# A nanobody against ribosomal protein bL21

A tyrosine near the start of its chain marks this site on bL21, a protein of the bacterial large ribosomal subunit. Around it lie hydrophobic strand residues, a polar stretch ending in arginine, and a loop carrying an aspartate. The structures and all changes in binding described here come from prediction, not experiment.

Target: MYAVIESGGKQHRVVEGETLKLEKIDVPTGGSIEFDRVLLIGGDSVKIGTPLVAGGKVTAEVVAHGRHGKIKIVKFNRRKHYRRETGHRQWYTEVKITGITA

Starting nanobody: QVQLVESGGGLVQPGGSLRLSCAASGFTLDDAENYWVRQAPGKGPEWLSHMEPNSDDAKYTDSVKGRFTISRDNAKNTLYLQMNSLKPDDTAVYYCVALNFGGPVEIYWGQGTQVTVSS

Predicted starting complex, target first:
Amino acid sequence: MYAVIESGGKQHRVVEGETLKLEKIDVPTGGSIEFDRVLLIGGDSVKIGTPLVAGGKVTAEVVAHGRHGKIKIVKFNRRKHYRRETGHRQWYTEVKITGITA
Amino acid sequence: QVQLVESGGGLVQPGGSLRLSCAASGFTLDDAENYWVRQAPGKGPEWLSHMEPNSDDAKYTDSVKGRFTISRDNAKNTLYLQMNSLKPDDTAVYYCVALNFGGPVEIYWGQGTQVTVSS
């Protein structure tokens, strides 16, 4: 059984027990999340929403918060004048899917 | 520019047959889950059948098992629904739906084709 949820303006196909990275969610690590924007629940049979599946819910637990990796651009002067690192990162929330309810 | 275009609907007598087609453009059907869904007047959407990506495996709801057959022609990027032994209760707008996994996950819907089963 799987679901398609909408979170952070993106759609995600999820299964129970899966870990995935989502757009930042303001819930502490170890906290519970309930996703109520469920677009589709699939498996042996399918429920499709227009746009939301009635009664559809997906539960998760926050595993971690982090920042996506960056490409380091390290510039050195030959005289070792200074070292500067620059990067741009986006925050994510990593969750484990704990349940899918139709 | 993703498009799903259904065709092949129409008026048919009970016991008759129709073959629906769904031509896809802007993505590859074989990389997606492909569904047939219908909506009768005053009712919510009803899933009928789907095919898995990269597979000939198909699933059917109980009410159409043995009467409807889903198939996919990858060379034409087209999904089909062969409907046999049609009943008045099969009257609905039939939609082609795809859940695309290539790139961002997204659900695409066609415009629908009307099927009317009546004497």
């Amino acid at each position: 059984m799987y679901a398609v949820i909408e979170s952070g303006g993106k759609q995600h196909r999820v299964v129970e027990g899966e870990t995935l990275k989502l757009e930042k969610i303001d819930v502490p690590t170890g906290g519970s999340i309930e996703f109520d924007r469920v677009l589709l629940i699939g498996g042996d049979s399918v429920k499709i929403g227009t746009p939301l599946v009635a009664g559809g819910k997906v539960t998760a637990e926050v595993v971690a918060h982090g920042r996506h990796g960056k490409i380091k651009i390290v510039k050195f002067n030959r005289r070792k004048h200074y070292r500067r690192e620059t990067g741009h990162r986006q925050w994510y929330t990593e969750v484990k899917i704990t349940g899918i309810t139709a | 520019q993703v498009q799903l275009v259904e065709s092949g609907g129409g008026l048919v007598q009970p016991g008759g047959s129709l073959r629906l087609s769904c031509a896809a453009s802007g993505f590859t059907l074989d990389d997606a889950e492909n569904y047939w869904v219908r909506q009768a007047p005053g009712k919510g959407p009803e899933w009928l059948s789907h095919m898995e990506p990269n597979s000939d495996d198909a699933k059917y709801t109980d009410s159409v098992k043995g009467r409807f057959t889903i198939s996919r022609d990858n060379a034409k990027n087209t999904l089909y629904l062969q409907m046999n032994s049609l009943k008045p209760d099969d009257t609905a707008v039939y939609y082609c739906v795809a859940l695309n996994f290539g790139g961002p996950v997204e659900i695409y819907w066609g415009q629908g084709t009307q099927v009317t089963v009546s004497s």

Numbering is sequential along each chain, with no antibody scheme. Edits always refer to the binder, and each mutant is built on and compared with the best design so far.

## The tyrosine and the polar stretch

Y35H/L99R replaces CDR1's Tyr35, which hydrogen-bonds to target Tyr2 and lies against Leu40, Val46 and Ile48, and CDR3's Leu99, which touches target Val4. The mutant is much less likely to bind, by the model. No reliable pose emerges, perhaps because a smaller ring and a charge both suit this greasy surface poorly.

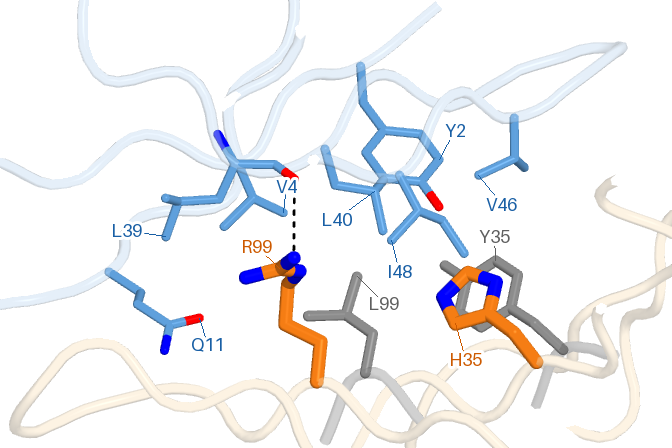
Y35H/L99R near target Tyr2, Val4 and Leu40, with old side chains gray, new ones orange and target residues blue. These views use one predicted model apiece and draw its polar contacts as dashes; the description keeps to bonds found in a majority of the models.

E33A/V105Y changes CDR1's Glu33, which packs and hydrogen-bonds with target Tyr2 and forms a salt bridge with Arg13, and CDR3's Val105, which rests on target Gln11. It comes out far behind in the prediction. Tyr105 spreads across target Gln11, His12 and Arg13, but Ala33 makes no lasting contact. Either edit could be responsible.

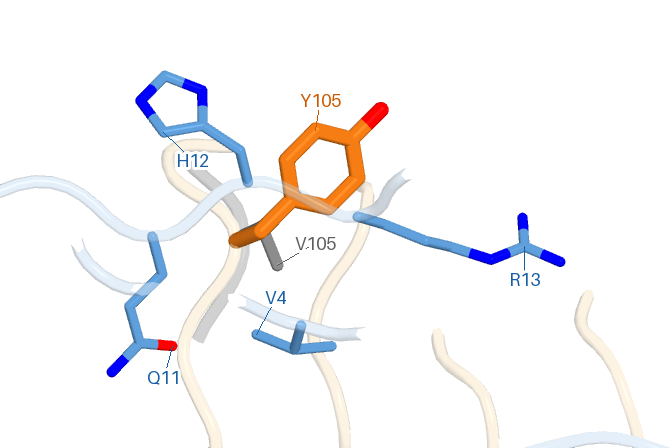
V105Y beside target Val4, Gln11, His12 and Arg13.

V105S alters only the valine against target Gln11. It is predicted to be very damaging. Ser105 still touches that glutamine, and binder Glu106 gains a backbone hydrogen bond to it, but binder Glu33 stops packing on target Tyr2. Valine's branched, nonpolar shape may help set the loop.

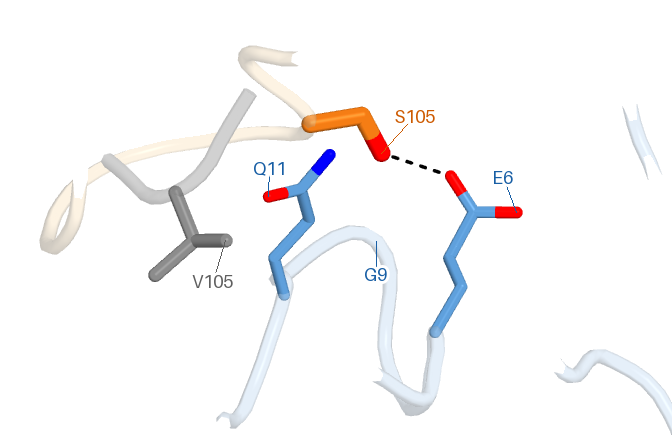
V105S near target Glu6, Gly9 and Gln11, with the old binder laid onto the new pose.

Y35W/F101N exchanges the binder's hydrogen-bonding partner for target Tyr2 and the CDR3 phenylalanine lying on target Arg13. The prediction puts it far behind, with no dependable pose. Tryptophan may be too bulky, or asparagine may cover the arginine poorly.

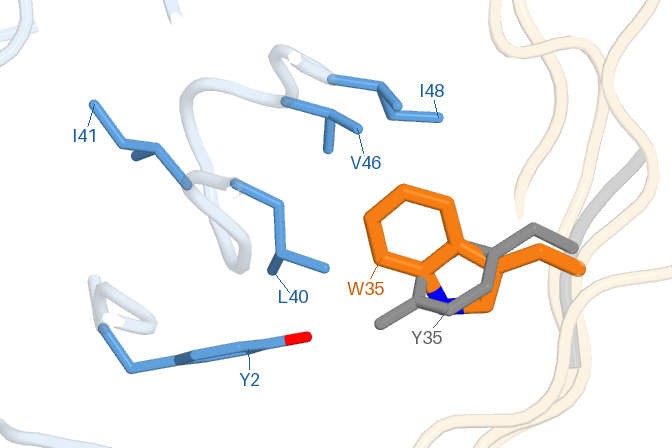
Y35W among target Tyr2, Leu40, Ile41, Val46 and Ile48.

## CDR3 and the leucine patch

P104E/I107L changes Pro104, which has no persistent target contact, and Ile107, which sits on target Val4, Leu39 and Leu40. The pair is predicted to be advantageous and is carried forward. Glu104 only grazes target Lys10, while Leu107 keeps Leu40 and makes a backbone hydrogen bond to target Gln11. Target Ile48 now meets binder Pro45 and Val97 and loses Tyr35. The interface seems to settle differently, though neither edit can take the credit alone.

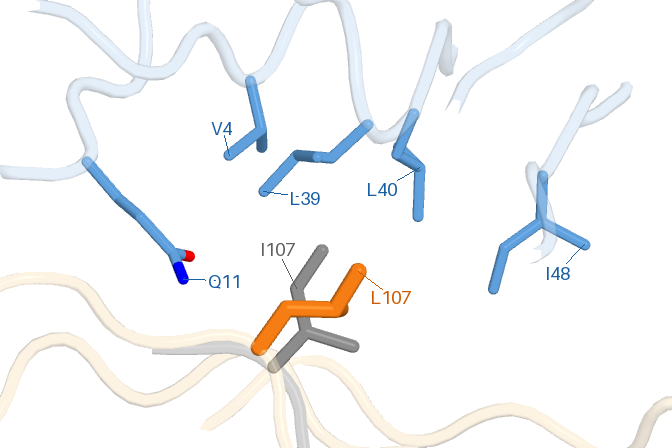
I107L with target Val4, Gln11, Leu39, Leu40 and Ile48.

Y35E/L107T replaces two binder residues that both rest on target Leu40. Binding becomes far less likely, by the model, and no convincing pose is found. A carboxylate and a short polar side chain probably make poor cover for a leucine.

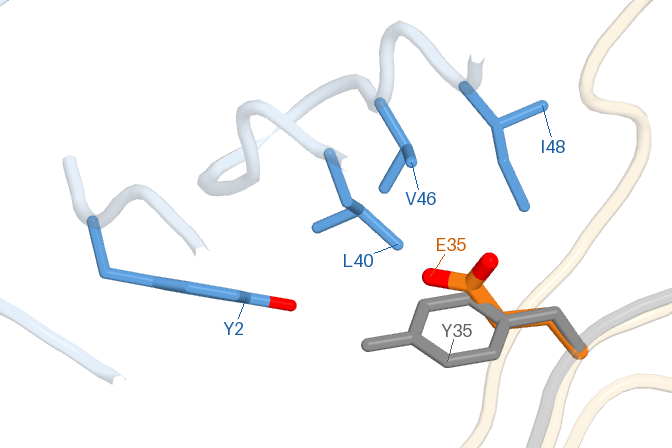
Y35E, laid onto the earlier design's pose, near target Tyr2, Leu40, Val46 and Ile48.

F101D/L107S edits the ring on target Arg13 and the leucine on target Leu40. This mutant falls far behind in the prediction and has no trustworthy pose. Aspartate could in principle pair with arginine, but any such gain seems outweighed by the loss of nonpolar surface.

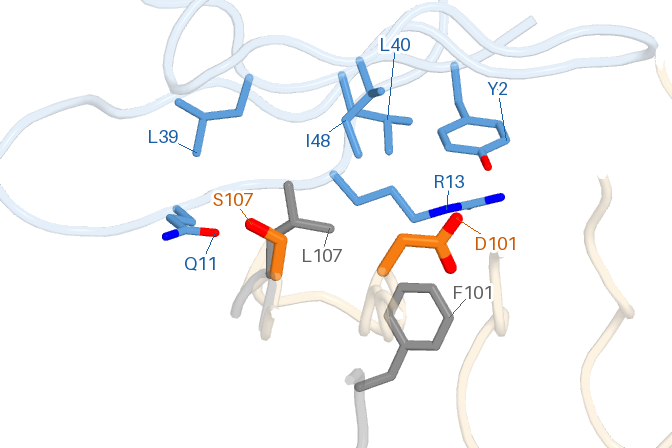
F101D/L107S, laid onto the earlier design's pose, near target Gln11, Arg13 and Leu40.

## The hydrophobic strands

Y35F/L99I removes the hydroxyl from the tyrosine bonded to target Tyr2 and reshapes the leucine on target Val4. It is less likely to bind, by the model. Phe35 retains target Leu40 and Val46 without the hydrogen bond, Ile99 moves to Leu40, and binder His50 loses target Val46. The hydroxyl may matter, though the shift at 99 could also explain the decline.

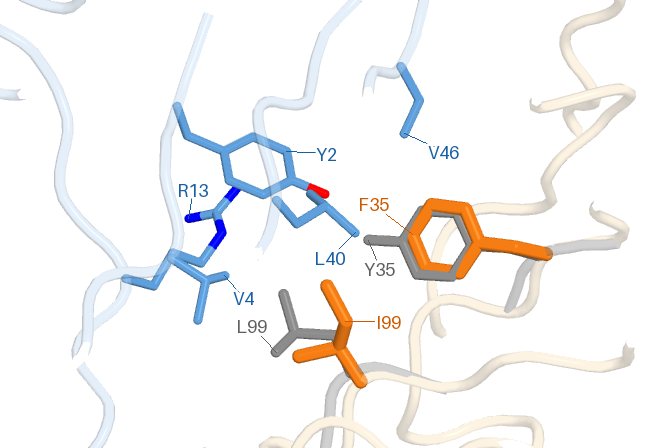
Y35F/L99I among target Tyr2, Val4, Arg13, Leu40 and Val46.

L99S/V105L changes the binder's contacts with target Val4 and Gln11. The predicted damage is large, and the pose is uncertain. Serine may leave the valine uncovered, or leucine may fit badly at 105.

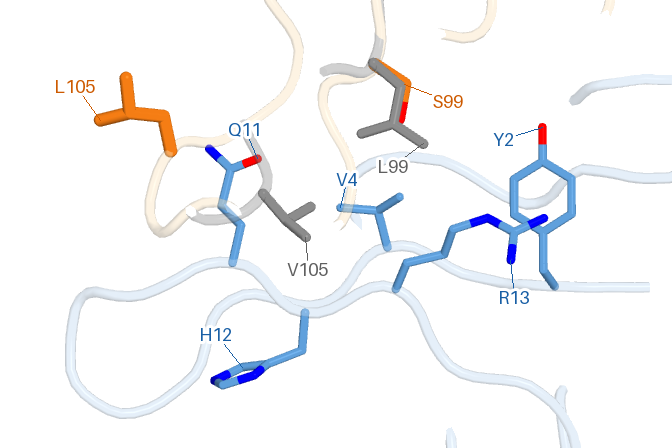
L99S/V105L, laid onto the earlier design's pose, near target Val4, Gln11 and His12.

V97Y replaces a CDR3 valine that touches target Ile48. The mutant is much less likely to bind, by the model. Tyr97 still reaches Ile48, but binder Pro45 loses that residue, and binder Trp109 loses both it and target Thr50. The large ring appears to crowd out its framework neighbors.

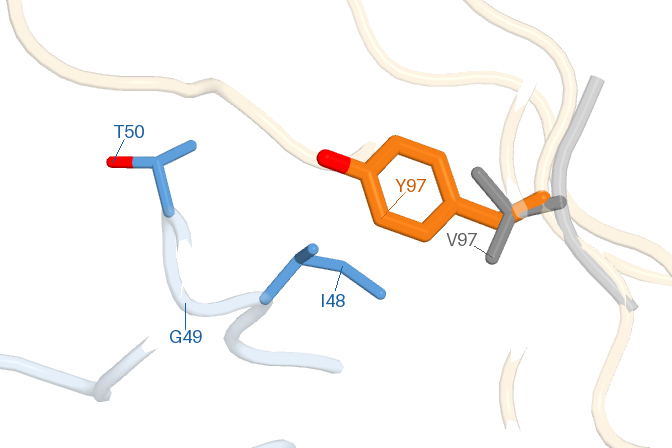
V97Y beside target Ile48, Gly49 and Thr50.

E33G/L107R gives up the glutamate contacting target Tyr2 and Arg13 and the leucine contacting target Gln11 and Leu40. It comes out behind in the prediction. Arg107 lies along target Leu39 and hydrogen-bonds to the backbone of Leu39, Gly49 and Pro51, while binder His50 and Glu52 bond to the target's Gly43 backbone and Tyr2, respectively. Gly33 holds no contact, however, and binder Pro45 leaves target Ile48. The new hydrogen bonds apparently do not repay what is lost.

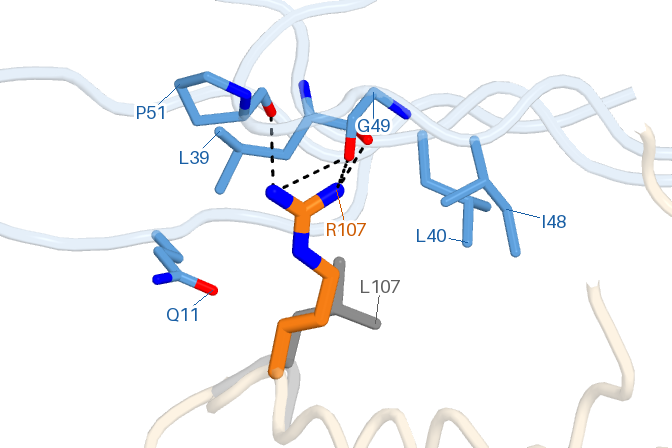
L107R near target Leu39, Leu40, Gly49 and Pro51.

## Around target Tyr2 and Arg13

Y35R/V105P replaces the tyrosine on target Tyr2, Leu40 and Val46 and the valine on target Gln11. The combination is predicted to be severely damaging, leaving no reliable pose. A charge on the hydrophobic patch or a proline constraining CDR3 could each be the cause.

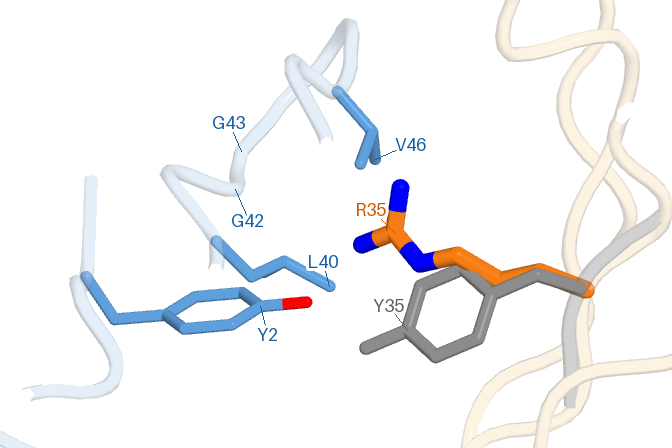
Y35R, laid onto the earlier design's pose, near target Tyr2, Leu40, Gly43 and Val46.

F101L changes only the ring lying on target Arg13. The mutant is more likely to bind, by the model, and becomes the best design so far. Leu101 keeps the same partner, so the contacts do not readily explain the gain. Leucine may simply fit the arginine's aliphatic stem better.

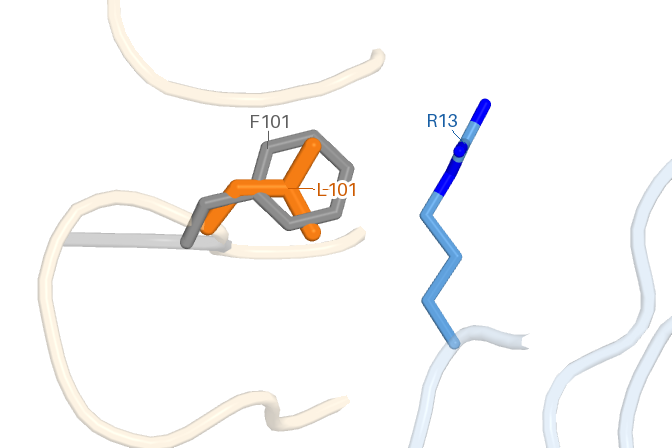
F101L against target Arg13.

L99W/V105L alters Leu99, now touching target Val4 and Arg13, and Val105, now touching target Gln11 and His12. It lands far behind in the prediction, without a credible pose. Both replacements are nonpolar but larger, which suggests limited room at one or both positions.

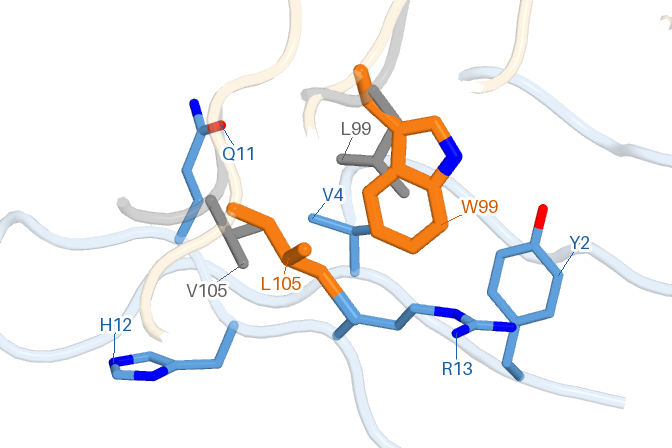
L99W/V105L near target Val4, Gln11, His12 and Arg13.

E33M/E106R replaces Glu33, still engaged with target Tyr2 and Arg13, and Glu106, which hydrogen-bonds to target Gln11. The mutant comes out ahead in the prediction, and both edits are kept. Met33 lies against target Tyr2, and Arg106 only brushes Gln11. The salt bridge thus seems dispensable here, perhaps because methionine, unlike alanine or glycine, still covers the tyrosine. The two edits' contributions cannot be separated.

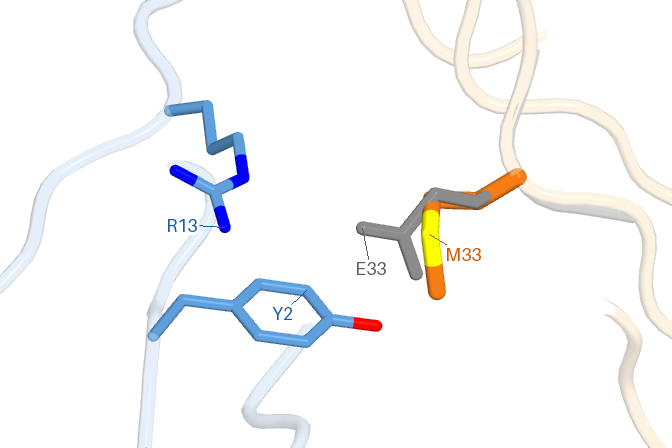
E33M beside target Tyr2 and Arg13.

Y35R, on its own, replaces the tyrosine that bonds to target Tyr2 and rests on Leu40 and Val46. It is predicted to be highly damaging, and no dependable pose results. This edit is therefore enough to disrupt the modelled complex, probably by placing a flexible, charged side chain where a ring covered hydrophobic residues.

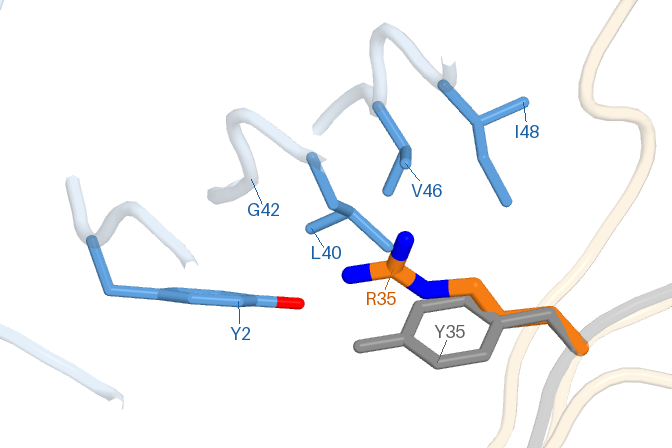
Y35R, laid onto the earlier design's pose, near target Tyr2, Leu40, Val46 and Ile48.

## The whole interface

The best design overall carries E33M/F101L/P104E/E106R/I107L. It is far more likely to bind than the starting nanobody, by the model, and its interface is predicted with confidence.

Final nanobody: QVQLVESGGGLVQPGGSLRLSCAASGFTLDDAMNYWVRQAPGKGPEWLSHMEPNSDDAKYTDSVKGRFTISRDNAKNTLYLQMNSLKPDDTAVYYCVALNLGGEVRLYWGQGTQVTVSS

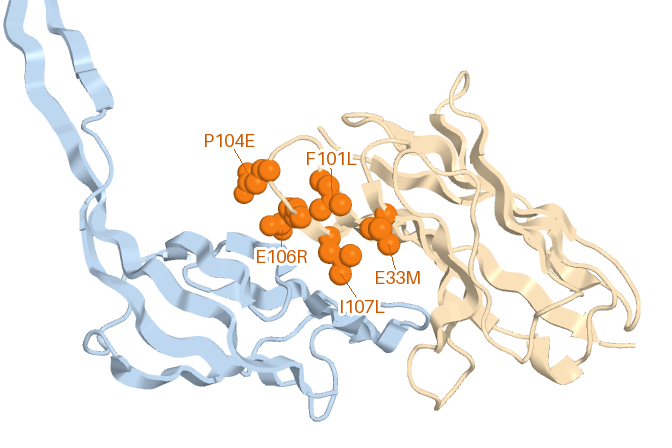
The final complex, with the target pale blue, the binder pale orange and side chains that differ from the start as orange spheres.

The predictions favor a largely nonpolar, closely fitted binder surface. At 35 they prefer tyrosine, which bonds to target Tyr2 while covering Leu40 and Val46. Medium-sized hydrophobic side chains suit the surrounding positions: Met33 on target Tyr2, Leu99 on Val4 and Arg13, Leu101 on Arg13, Val105 on His12, and Leu107 on Leu40, with a backbone hydrogen bond to Gln11.

A compact Val97 leaves room for the binder's framework residues Val37, Pro45 and Trp109 around target Ile48. Binder Trp47 on target Ser45 and Val46 and the salt bridge from binder Lys59 to target Asp44 complete the modelled interface, though no edit tests them.

The clearest things to avoid, each predicted to be damaging alone, are arginine at 35, tyrosine at 97 and serine at 105. Paired edits also argue, less directly, against very small residues at 33, polar or charged ones at 99, 101 and 107, and extra bulk at 99 and 105.